# Mutating a nanobody against a MarR-type protein

The target is an HTH marR-type domain-containing protein from Bacilli.

Target sequence: MDLRKLSQLLYQIKIISQEGTALFEKKTGFSLTRYELLMFLSEHGECLQSQIQLEMKIDNAAISRHLKILEEKGYVIRKRNPENNREVFVLLSEKATKELAQCEKDHQNSNNSLCLSLSEKELIELTRLLDKLYQNTDE

Starting nanobody (VHH), numbered sequentially along the chain: QWQLVESGGGLVQAGGSLRLSCTASGFDVRYYMMGWYRQTAGNEREWVAFILPNGATDYADSVKGRFTISRDNAKNTVYLQMNSLKPEDTAVYYCAAYNRYNGKTSWGQGTPVTVSS

Co-folded model of the target and the binder:
Amino acid sequence: MDLRKLSQLLYQIKIISQEGTALFEKKTGFSLTRYELLMFLSEHGECLQSQIQLEMKIDNAAISRHLKILEEKGYVIRKRNPENNREVFVLLSEKATKELAQCEKDHQNSNNSLCLSLSEKELIELTRLLDKLYQNTDE
Amino acid sequence: QWQLVESGGGLVQAGGSLRLSCTASGFDVRYYMMGWYRQTAGNEREWVAFILPNGATDYADSVKGRFTISRDNAKNTVYLQMNSLKPEDTAVYYCAAYNRYNGKTSWGQGTPVTVSS
């Protein structure tokens, strides 16, 4: 693939990501990053803030900012480890659990398409290709 | 730490059936895209099947209609049911899990399948 074709592809991904993120927030009321953060906590339970940062590849300043916003909205609870003041545990609040469930229910009941104009098969294939493009093997 | 353990491989006659299992630890298979790949000596790993968190599946053309991917959330296990096996299906089969948060693909160590004519 020559440089010009590569640059066109990367620019297309950039624009799709920007527009898709804005649409997600408009339709759901959550920034994509904060929604993924809440879903991470829902799936993994109580985590160290440093673990979330590492696992989601969110920089230190950004994770602190996102968690502060979520804490202020009552979506997460942060607990400092009494035996190690540098460790902060994070967990999902009951409020967040209920509101995430309602958000999903509202999405399913809506004819608004956050779904891409792709068939189920096309979505599976696109996801596979994006994973191939992004693949970061541990070796 | 995400770990995947495949089992169920072995020797089977052409036209036979085999079910592979992939038991996961460190994560819940319900929330992540899971897949099966296979590899013959000297070649790249070949995609076989995927299952998405919502249950949607897809298959490589060479196995479509013969193989079925499924999962049992209670056992944290993904399966590959392989029917109407052909000698061309002989390979080492690998389970894969895709971590959408960090872009890592986790692999099992593989389970060999030999289909004799």

All structures and binding outcomes here are computed predictions, not measurements.

## 1. Y31G

The binder's Y31, in CDR1, rests against the target's E43. Is Y31G a gain, a loss, or a wash?

Prediction: Loss. The starting design remains the current lead.

The mutant has no reliable modelled pose. Glycine has no side chain, so the likely cost is the ring's packing against E43.

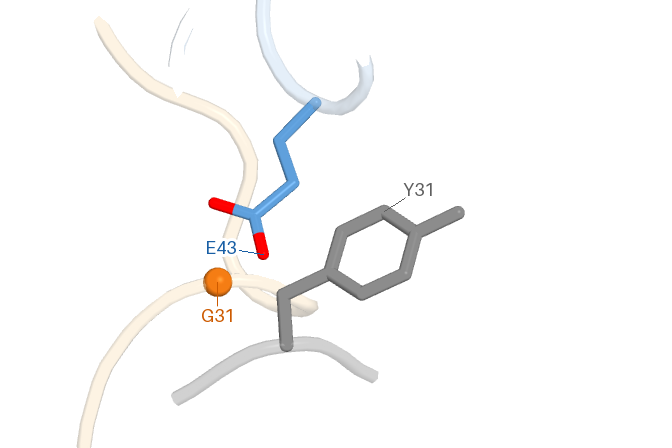
Y31G near target E43, with the old side chain in gray, the new residue in orange and the target in blue. Here and below, any dashes link polar atoms that lie close in one sampled model; the text counts only contacts that most of the models share.

## 2. Y101I and N102Q

In CDR3, Y101 packs against target E36, F40 and M56 and hydrogen-bonds to E43. Its neighbor N102 meets target K57 through packing and a backbone hydrogen bond. If we introduce Y101I and N102Q, should the binder improve?

Prediction: No, expect a decline.

The binder's placement becomes uncertain. Isoleucine lacks tyrosine's ring and hydroxyl, a plausible cause, but either mutation could be responsible.

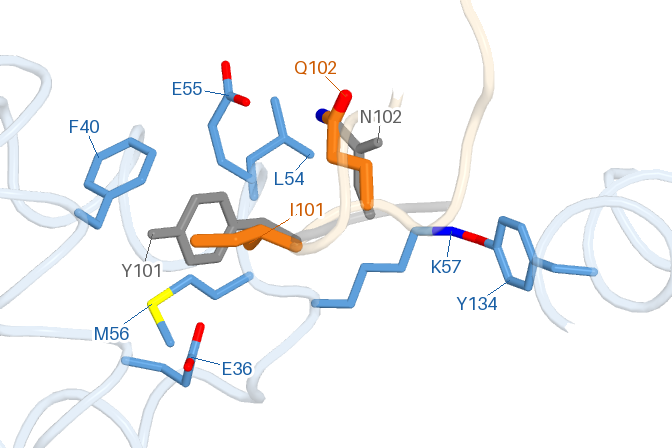
Y101I and N102Q among target E36, F40, M56 and K57.

## 3. L52Y

L52, in CDR2, makes a hydrophobic contact with target I124. Is L52Y expected to enhance or reduce affinity?

Prediction: Expected to reduce it.

No dependable arrangement emerges. Tyrosine may be too bulky or polar for the space beside I124.

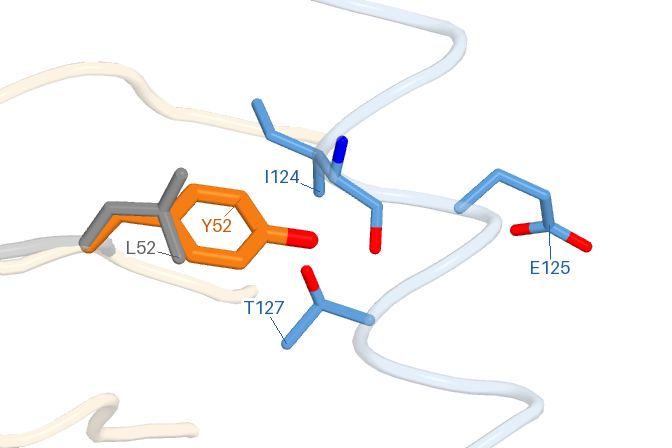
L52Y overlaid on the earlier pose, near target I124, E125 and T127.

## 4. Y101R

Y101R puts arginine in place of the CDR3 tyrosine that touches target E36, F40, E43 and M56. Is this design at least as good as the current lead?

Prediction: No, it falls short.

The new contacts cannot be assigned with confidence. A positive charge might suit the glutamates, but apparently cannot replace an aromatic ring against F40 and M56.

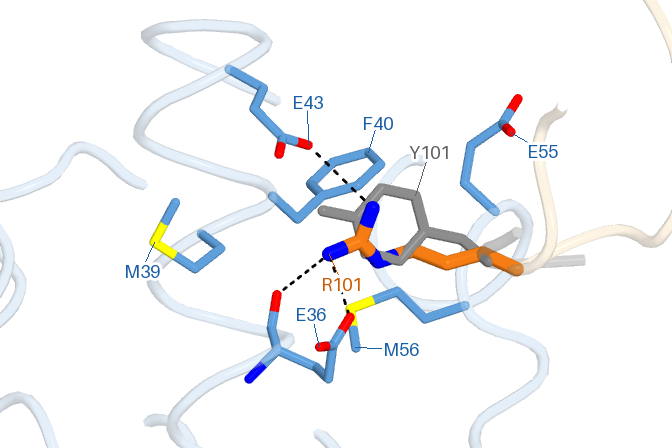
Y101R among target E36, F40, E43 and M56.

## 5. K104G

K104, in CDR3, only grazes target D138. Quick check on K104G: gain, loss, or wash?

Prediction: Loss.

The modelled complex is unreliable, and the faint original contact hardly explains why. Lost charge attraction or a floppier loop could contribute.

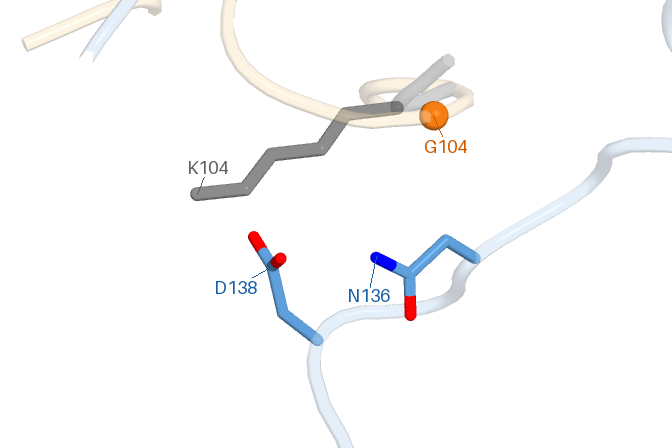
K104G overlaid on the earlier pose, near target N136 and D138.

## 6. Y32S and F50D

Y32, in CDR1, hydrogen-bonds to target E43 and H44, while F50, in CDR2, lies against target R128. Should we expect Y32S with F50D to improve the binder?

Prediction: No, a decline is expected.

This design finds no convincing pose. Serine may be too short for Y32's hydrogen bonds, and aspartate lacks F50's flat packing surface. Their effects cannot be separated here.

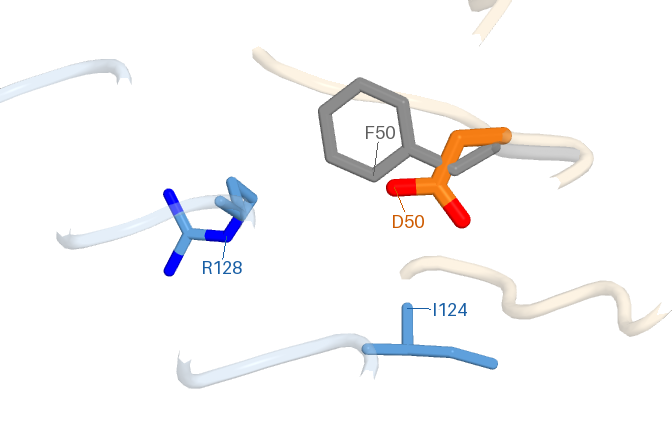
F50D overlaid on the earlier pose, near target I124 and R128.

## 7. R100L and N102E

In CDR3, R100 forms salt bridges with target E36 and E43, and N102 contacts target K57. Are R100L and N102E together expected to raise or lower affinity?

Prediction: Expected to lower it.

The geometry is uncertain. The pair makes the loop more negative beside an acidic surface, which may hurt, though neither mutation can be singled out.

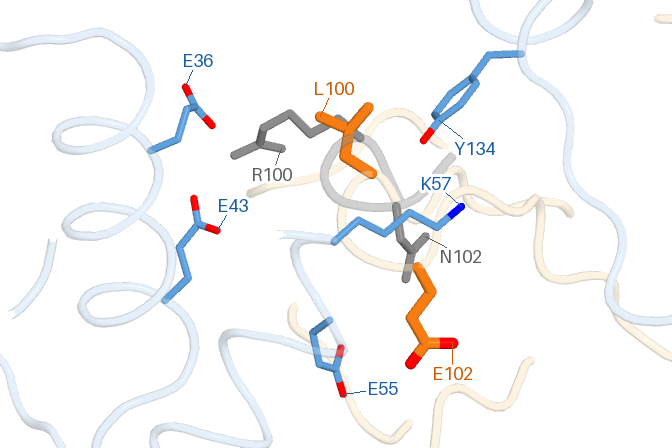
R100L and N102E overlaid on the earlier pose, near target E36, E43, E55 and K57.

## 8. A56L and G103S

A56, in CDR2, sits against target E120, and G103, in CDR3, brushes target Y134, Q135 and N136. Does A56L with G103S at least match the current lead?

Prediction: No, it misses that bar.

No trustworthy pose is available to show why. Both residues grow, so crowding at either site is possible.

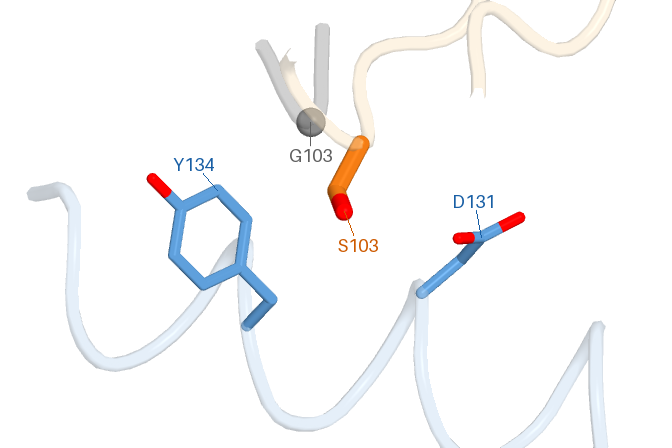
G103S near target D131 and Y134.

## 9. Y101H

Y101H offers a smaller ring where the binder's tyrosine meets target E36, F40, E43 and M56. Gain, loss, or wash?

Prediction: Loss. The starting design is still the current lead.

The binder cannot be placed confidently. Like arginine and isoleucine, histidine lacks tyrosine's combination of a broad hydrophobic ring and a hydroxyl, which this site seems to favor.

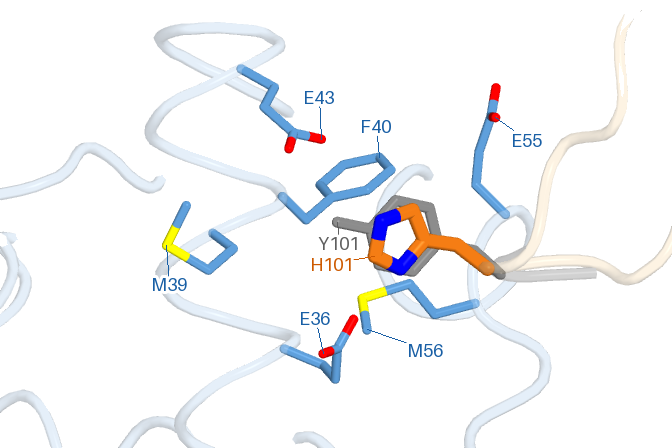
Y101H overlaid on the earlier pose, among target E36, F40, E43 and M56.

## 10. R100N

R100N replaces the CDR3 arginine that pairs with target E36 and E43 with a short, neutral amide. Should we expect the binder to improve?

Prediction: Yes, improvement expected. This design becomes the current lead.

N100 gives up the salt bridges and only skims E36. Elsewhere, binder Y32 gains packing against target H44 and binder F50 against target I124, while binder A56 loses target E120. A smaller residue may let the nanobody settle more favorably, outweighing the salt bridges. The decline in design 7 could therefore reflect leucine's hydrophobicity or the accompanying N102E.

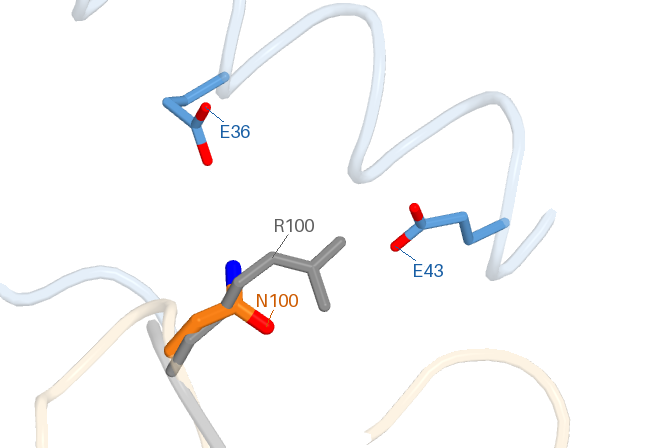
R100N near target E36 and E43.

## 11. Y31K

In the current lead, Y31 of CDR1 still leans on target E43. Is Y31K expected to enhance or reduce affinity?

Prediction: Expected to reduce it sharply.

Lysine could in principle pair with E43, yet no credible pose results. Together with Y31G, this suggests that the ring's packing matters more than a complementary charge.

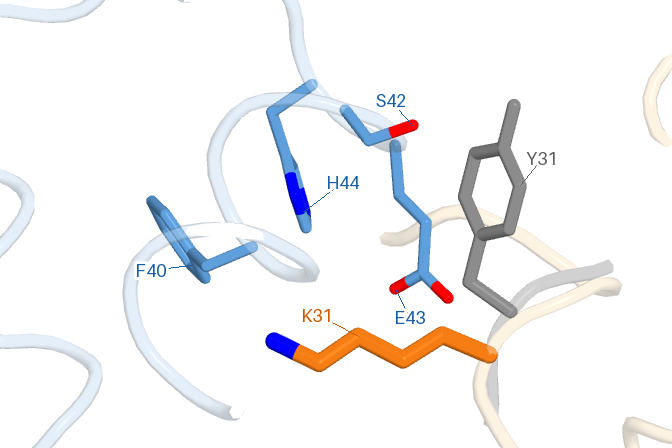
Y31K near target F40, S42, E43 and H44.

## 12. G103A

G103, in CDR3, has only a glancing contact with target Y134. Does G103A clear the bar set by the current lead?

Prediction: Yes, and surpasses it. G103A is carried forward with R100N.

A103 now packs against Y134, probably because its methyl group gives the ring a small nonpolar partner. Binder N54 also gains a hydrogen bond to target E120, and binder Y98 gains packing against target T127. The more polar serine in design 8 may fit less well, though A56L clouds that comparison.

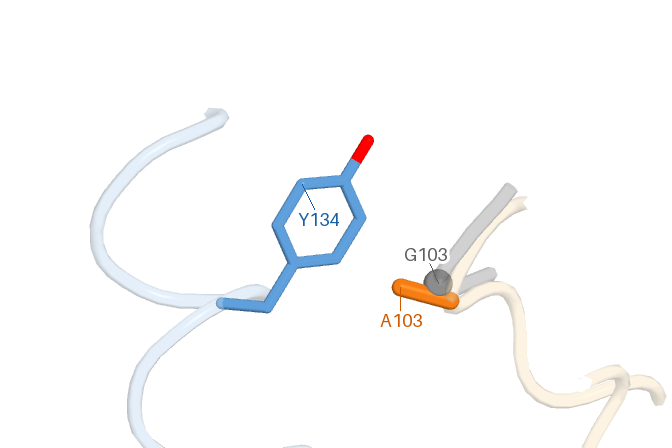
G103A beside target Y134.

## 13. D28P

D28, in CDR1, has no consistent contact with the target. Quick check on D28P: gain, loss, or wash?

Prediction: Wash. The current lead keeps D28.

P28 just reaches target E43 and H44, apparently too lightly to matter.

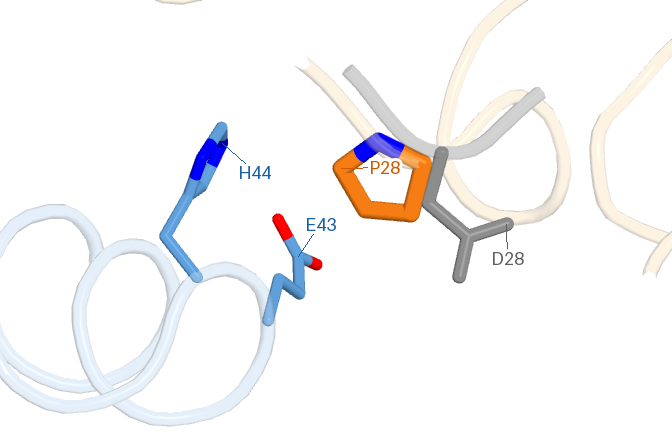
D28P near target E43 and H44.

## 14. D28P and V29F

Neither D28 nor its CDR1 neighbor V29 steadily touches the target. If we introduce D28P and V29F together, should the binder improve?

Prediction: Yes, expect an improvement. Both mutations join the current lead.

P28 now packs against target E43 and H44, while F29 makes no lasting target contact. Since D28P alone is neutral, V29F makes the difference, perhaps by shaping the loop so that proline's ring meets the target. Whether V29F helps without the proline is untested.

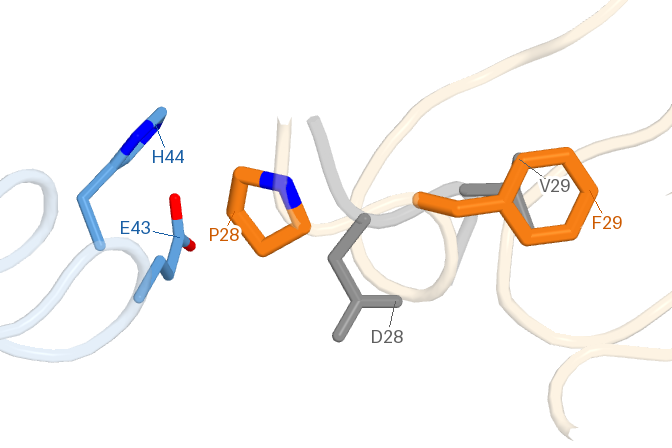
D28P and V29F with target E43 and H44.

## 15. F50Q

F50, in CDR2, now lies against both I124 and R128 of the target. Is F50Q expected to strengthen or weaken binding?

Prediction: Expected to weaken it greatly. F50 stays.

The modelled complex loses its well-defined arrangement. Polar glutamine probably cannot replace a ring that covers both isoleucine and arginine side chains, a reading that also fits the design containing F50D.

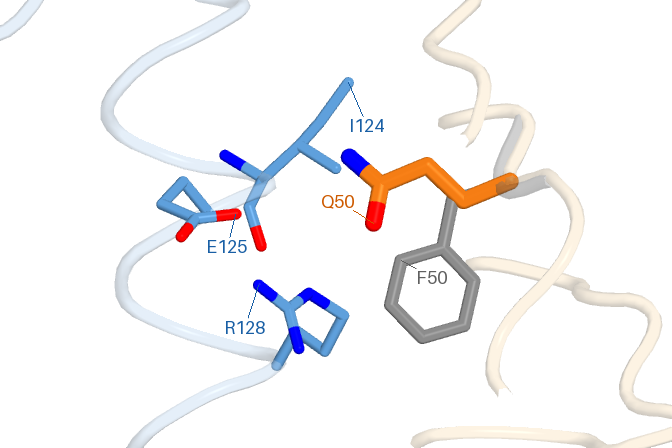
F50Q overlaid on the earlier pose, near target I124, E125 and R128.

## What this target wants from a binder

The best overall is design 14, carrying D28P, V29F, R100N and G103A. It is predicted to bind far better than the starting nanobody, with moderate confidence in the modelled interface.

Final sequence: QWQLVESGGGLVQAGGSLRLSCTASGFPFRYYMMGWYRQTAGNEREWVAFILPNGATDYADSVKGRFTISRDNAKNTVYLQMNSLKPEDTAVYYCAAYNNYNAKTSWGQGTPVTVSS

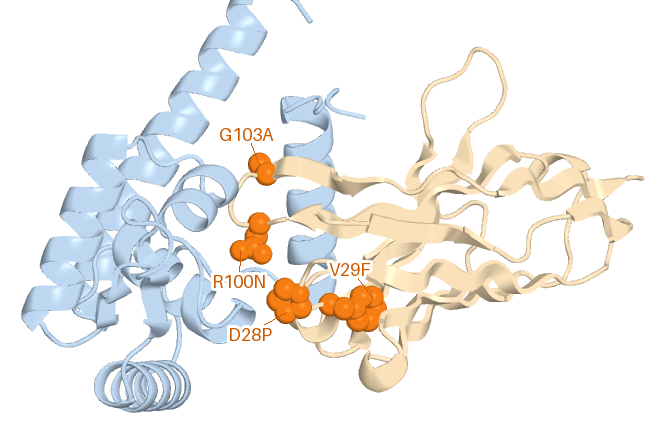
The final complex, with the target in pale blue, the binder in pale orange and the mutated side chains as orange spheres.

The predictions favor aromatic side chains on two largely helical target patches. On the first, binder Y101 covers target E36, F40 and M56 and hydrogen-bonds to E43, while binder Y31, Y32 and N102 engage target E43, H44 and K57, respectively. On the second, binder F50 spans target I124 and R128, supported by the binder's hydrophobic M33, W47 and L52.

Around these anchors, the predictions favor a short, neutral asparagine at binder position 100, an alanine at 103 against target Y134, and proline at 28 together with phenylalanine at 29. They also favor keeping K104, which forms a salt bridge with target D138 in the final model.

They disfavor replacing binder Y31, F50 or Y101, or enlarging L52 to tyrosine. Charge matching alone is a poor guide: Y31K and Y101R both lower predicted binding despite nearby glutamates, while R100N improves it despite losing salt bridges.